# A helical minibinder against a DUF4488 protein

The starting design is a 65-residue minibinder that lays two helices across the strands and loops of a DUF4488 domain-containing protein from Winogradskyella.

Target: MMKYLFTFFFIPLFLLSSTSQKETFVGKWIGDDQNEIGYLIFDNEGYAAFEINGQVMGGKEFILKGQKGKMTYTVNYNTTPIEIDLKVTKIESGESQSILAIAEFTDKDTMNFNLRFDNVRPTEFDKNSITLKRVK

Starting design: NEEENLSPGEREELALRKRLEFLDWFLEVFASFFALMKAIAGPEAVRGIEEFYKSAVAATEALRQ

Here is the predicted structure of the unmutated complex.
């Protein structure tokens, strides 16, 4: 009698997890509204920006009231939902303030997004949450 | 160096002044982000954010007094 029923059943799940394709935040994102006047932008160097009517604030360096600033983002993929920190830094002084957010992708080009400005992380999506779609 | 000659109370006041200056500047960044959120999400989605913006302005003003 042959016993070759268990020839290949071990692919270590941790290897698949360690090489998994995570959805990327990199890109330009718009809400469901057809009015394309506002975008949230994440670049591949860890900078985030806002664009409203063609005016960009954030990124690697911007000027506001004669003072240089930057906006960075970091992502924790090890949480559910995913945690995103947007950090605004006044470059001369080094003072900063974080905007704490959560996200979940519904597909690679669509995410639910919620944030707070009071230095408290949202714990759930609610009616204040935003659906963002990647602009192609 | 002026900071080395400050008393503990004077150092605390300087730190508060620097924090208030930053918060005033940051609130302008927040105002721009709030305009973005209104553009992409509509009024219901921004209600909580608007309340936080108003609270942040009020808290900054309270620190100034």

Helix 1 supplies most of the interface. Its F22, W25 and F26 lie around target V88, K90 and Q97, while its F33 and L36 meet target F50. Helix 2 rests its I49 and F52 against the target segment from R116 to D118.

All structures and binding changes here come from computation, not from laboratory measurement. Each mutant is built on, and compared with, the best design so far, called the template.

## The middle and end of helix 1

The mutant F30I+L36F is expected to be a much stronger binder. I30 keeps the contact with target F117 and adds target I99. F36 stays against target G38, Y39 and F50, trading target I52 for L40. Nearby, binder F33 now reaches target M71 and L86. The helix seems to fit this hydrophobic surface better, though neither edit can be credited alone. Both enter the template.

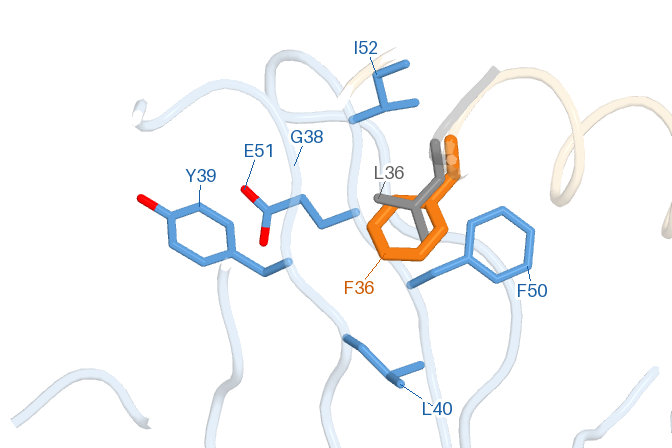
Binder edit L36F, with the old side chain in gray, the new one in orange and target residues, including L40, F50 and I52, in blue. Throughout, dashed lines are the polar contacts of just the one model drawn; the description keeps to bonds found in a majority of the models.

A41Q is predicted to destabilize the complex greatly. Alanine only grazes target I130, whereas glutamine rests against it, but binder S55 and A56 lose target D118 and binder I30 loses target I99. The longer side chain may shift both helices, so A41 stays.

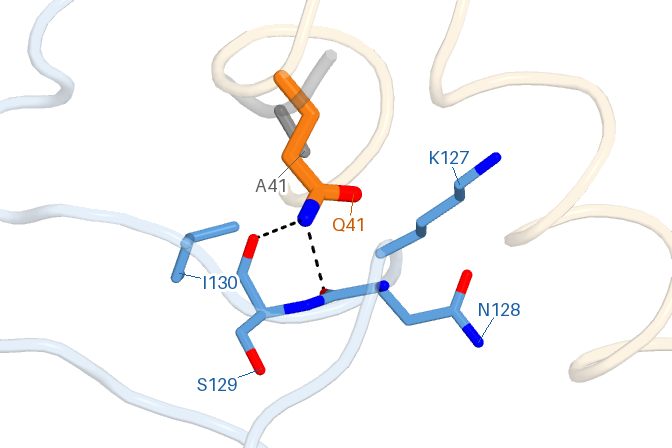
Binder edit A41Q beside target N128, S129 and I130.

M37L is expected to help. Leucine touches the same target residues as methionine, L115 and I130, and binder F33 gains target L40 while losing M71. A branched, less flexible side chain may fill this spot at a smaller entropic cost. L37 is carried forward.

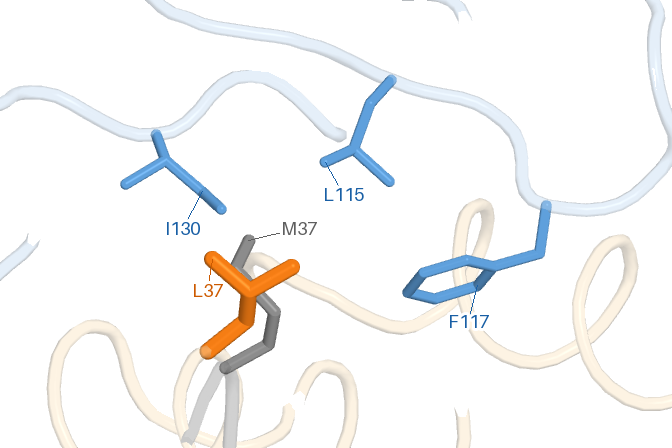
Binder edit M37L with target L115, F117 and I130.

## Helix 1 along the target's strands

W25M is expected to hurt badly. Tryptophan spreads over target F62, L64, Q67, G69, V88, T89 and K90 and hydrogen-bonds to the L64 backbone. Of these, methionine retains only F62, Q67 and K90. A thin, flexible chain is probably a poor substitute for a flat ring here, and the template keeps W25.

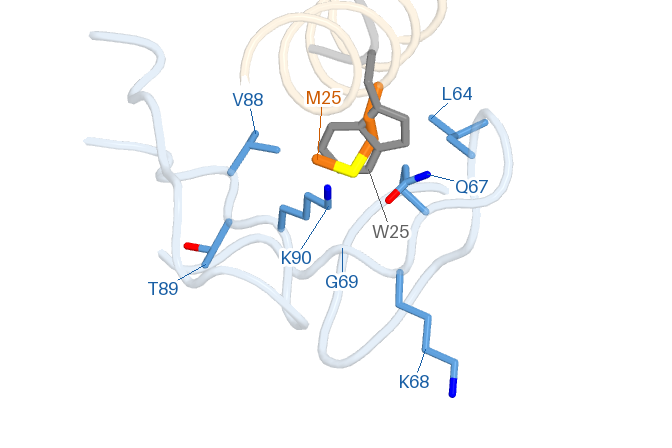
Binder edit W25M among target L64, Q67, V88 and K90.

The F33V mutant is expected to be a weaker binder. Phenylalanine reaches into a hydrophobic cluster of target L40, F50, L86, I99, L115 and F117, where valine meets just F50 and F117. Valine is also nonpolar but appears too short to fill the space, so F33 remains.

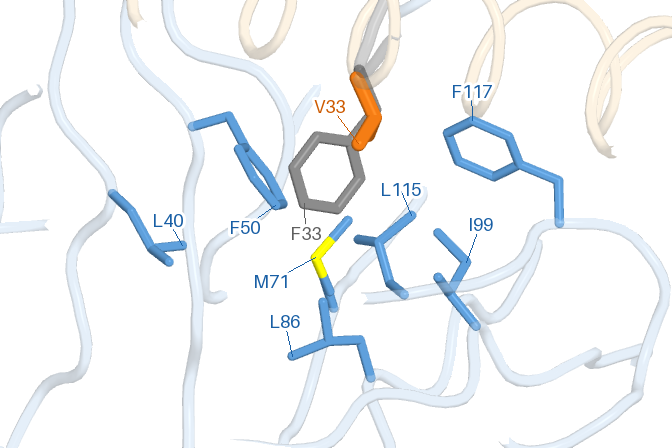
Binder edit F33V with target L40, F50, L86, I99, L115 and F117.

R19H is predicted to leave stability about the same. Arginine's hydrogen bond to target Q97 gives way to one from histidine to target E95. One polar contact may simply stand in for another, and the edit is not kept.

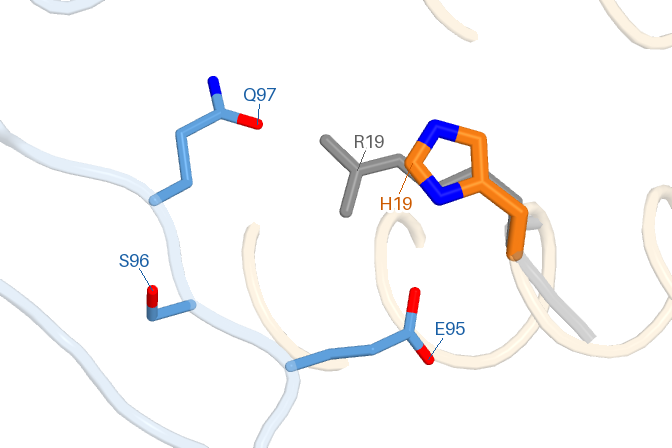
Binder edit R19H near target E95, S96 and Q97.

## Around target F117

F52S is predicted to stabilize the complex. Like phenylalanine, serine touches target R116 and D118, and it adds a hydrogen bond to the backbone of target F117. Binder S55 also gains a hydrogen bond to target D118. A small polar residue plausibly lets helix 2 settle against this loop and its charged side chains. S52 joins the template.

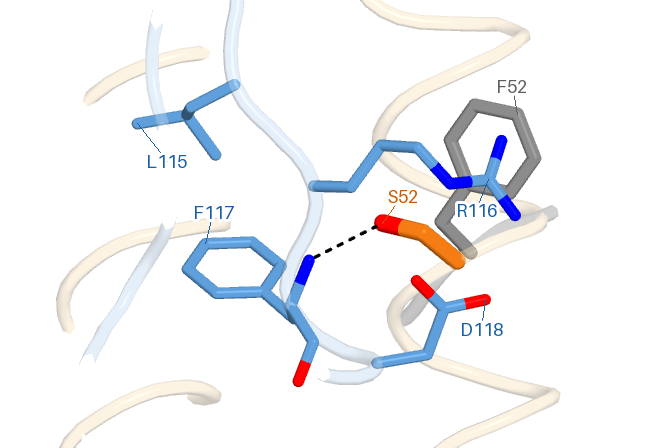
Binder edit F52S beside target R116, F117 and D118.

I30L+F34L is expected to make little difference. L30 touches target I99 and F117 as isoleucine does, and L34 preserves phenylalanine's contact with target F117. These hydrophobic replacements seem to do the same job, and the template is unchanged.

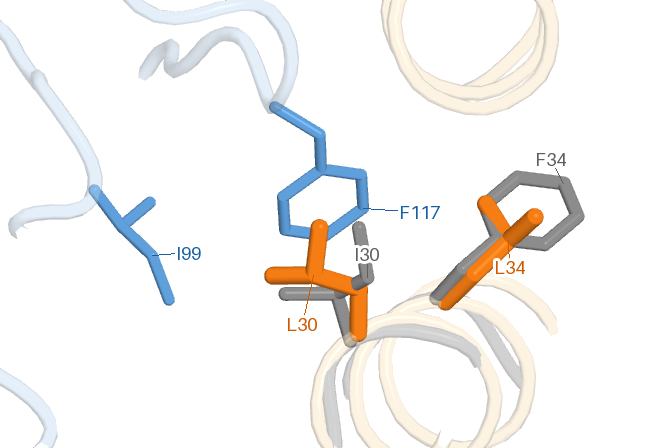
Binder edits I30L+F34L with target I99 and F117.

## The first half of helix 1 and the edges of the interface

W25F+G48N is expected to bind about as well as the template and is not adopted. F25 keeps target F62, Q67, G69 and K90 but gives up the rest of tryptophan's contacts, including the backbone hydrogen bond. On helix 2, glycine's faint contact with target R116 is replaced by a hydrogen bond from N48 to target D126. Set beside W25M, this suggests that an aromatic ring is what matters at binder position 25, although N48 could be offsetting a loss.

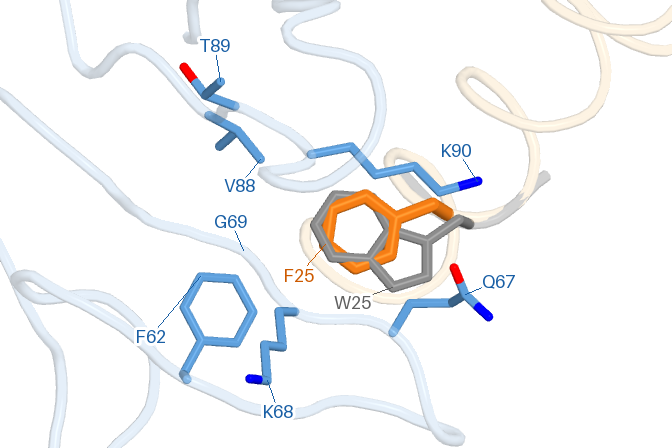
Binder edit W25F among target F62, Q67, G69 and K90.

R19P is expected neither to help nor to hurt. Arginine now hydrogen-bonds to target Q97 and the backbone of target S96, whereas proline merely brushes target E95. Together with R19H, this implies that those bonds contribute little. The template retains R19.

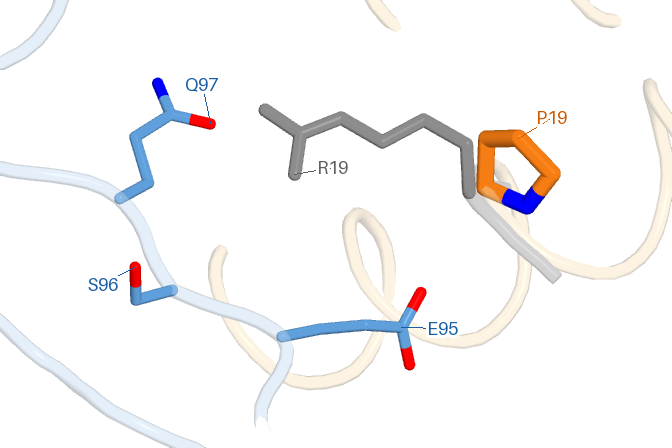
Binder edit R19P near target E95, S96 and Q97.

For A39E+S55F, predicted stability is essentially unchanged. Alanine skims target I37 and I52, and glutamate makes fuller contact with the latter. F55 still touches target D118 but lacks serine's hydrogen bond to it. The effects may be small or may cancel, and neither edit is kept.

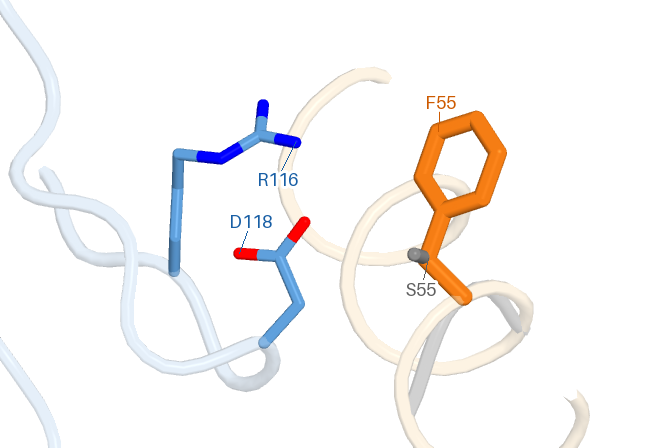
Binder edit S55F beside target R116 and D118.

## Both helices, from target I99 and F117 outward

F26L+F34L is predicted to be neutral. L26 holds on to target V88 and Q97 but loses the ring's contact with target I99, while L34 again stays against target F117. Neither position appears to need an aromatic side chain. The template stands.

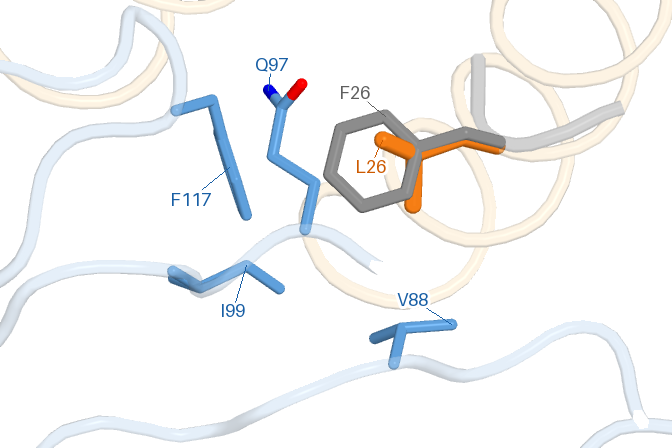
Binder edit F26L with target V88, Q97 and I99.

With S52K, the design is expected to be a much weaker binder. Lysine gives up serine's contacts with target R116 and D118 and its hydrogen bond to the F117 backbone, bonding instead to target N114 and the L115 backbone. These new bonds apparently cannot make up for placing a long chain where a short one fits. S52 stays.

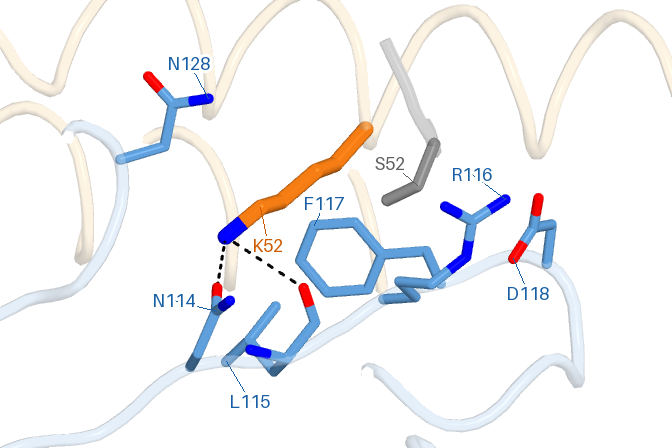
Binder edit S52K among target N114, L115, R116, F117 and D118.

F26Y+Y53L is expected to leave binding much as it is. Y26 keeps target V88 and Q97 and loses I99, and L53 leans on target F117 just as tyrosine does. Both sites seem tolerant, even though binder S55 and A56 lose some contacts with the target loop. Neither edit is carried forward.

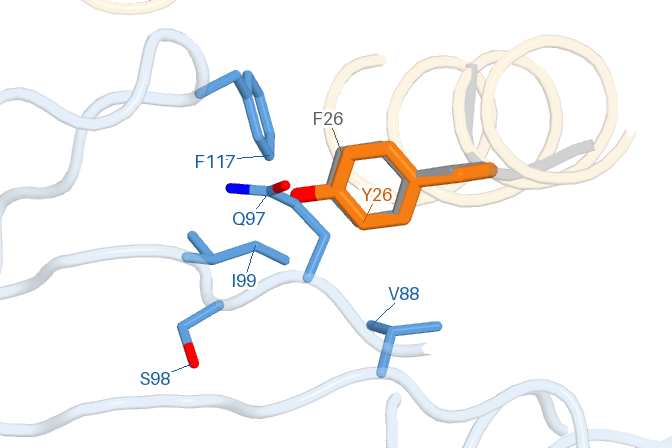
Binder edit F26Y with target V88, Q97 and I99.

I30A+F36L is predicted neither to stabilize nor to destabilize the complex, so the template holds. A30 keeps target F117 but loses I99. L36 keeps target G38 and F50, exchanging target Y39, L40 and E51 for I52, while binder I40 gains target G31 and L132. Since leucine returns to position 36 without a net cost, the large gain from F30I+L36F may owe more to removing the bulky F30, but no mutant isolates that edit.

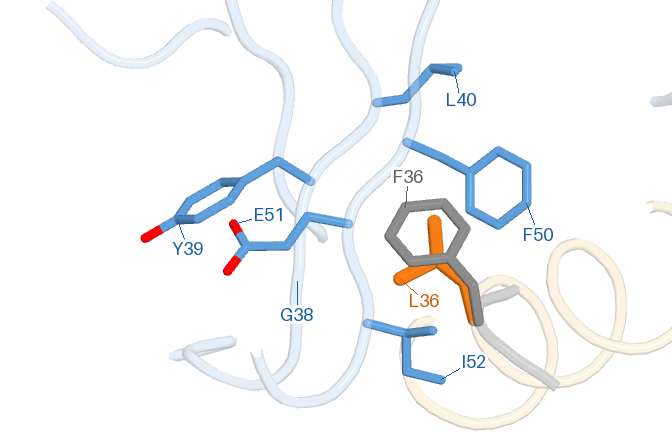
Binder edit F36L among target G38, Y39, L40, F50 and I52.

S52M is expected to hurt a great deal and is dropped. Methionine touches target R116 and N128 but loses serine's contact with target D118 and its hydrogen bond to the target backbone. Phenylalanine, lysine and methionine differ in chemistry, yet all trail serine here, which points to small size, a well-placed hydroxyl or both.

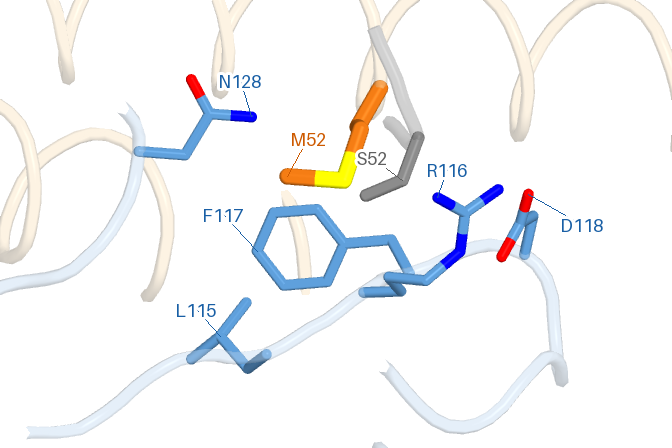
Binder edit S52M with target R116, F117, D118 and N128.

## The whole interface

The best design of the series carries F30I+L36F+M37L+F52S and is expected to be a much stronger binder than the starting design.

Final design: NEEENLSPGEREELALRKRLEFLDWFLEVIASFFAFLKAIAGPEAVRGIEESYKSAVAATEALRQ

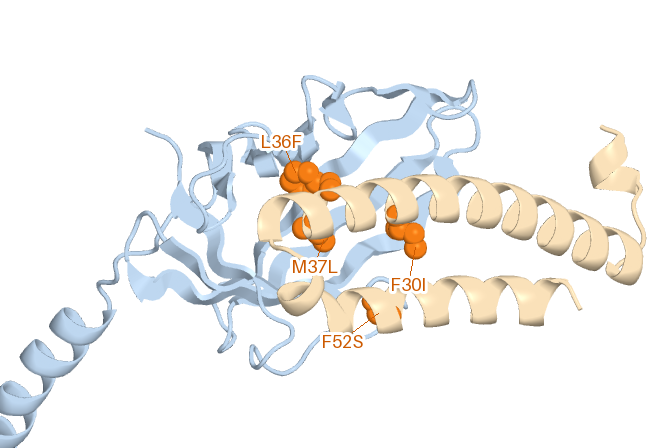
The final complex, with the target in pale blue, the binder in pale orange and the side chains that differ from the start as orange spheres.

The predictions favor a hydrophobic face on helix 1 built around two rings. Binder position 25 wants an aromatic side chain across target F62, Q67 and K90, with tryptophan the best-supported choice. Binder position 33 wants phenylalanine's reach into the cluster around target F50, L86 and L115. Leucine is preferred to methionine at binder position 37, and isoleucine at 30 with phenylalanine at 36 is a favored pairing, though other aliphatic residues at 30 are tolerated in the combinations tried. On helix 2, the predictions favor serine at 52, within hydrogen-bonding range of the target's F117 backbone.

Binder position 19 accepts varied side chains, and 26, 34, 39, 48, 53 and 55 also appear tolerant, judging only from paired edits. What the predictions disfavor in the binder is methionine at 25, a short side chain such as valine at 33, glutamine in place of the small A41, and long or bulky residues at 52.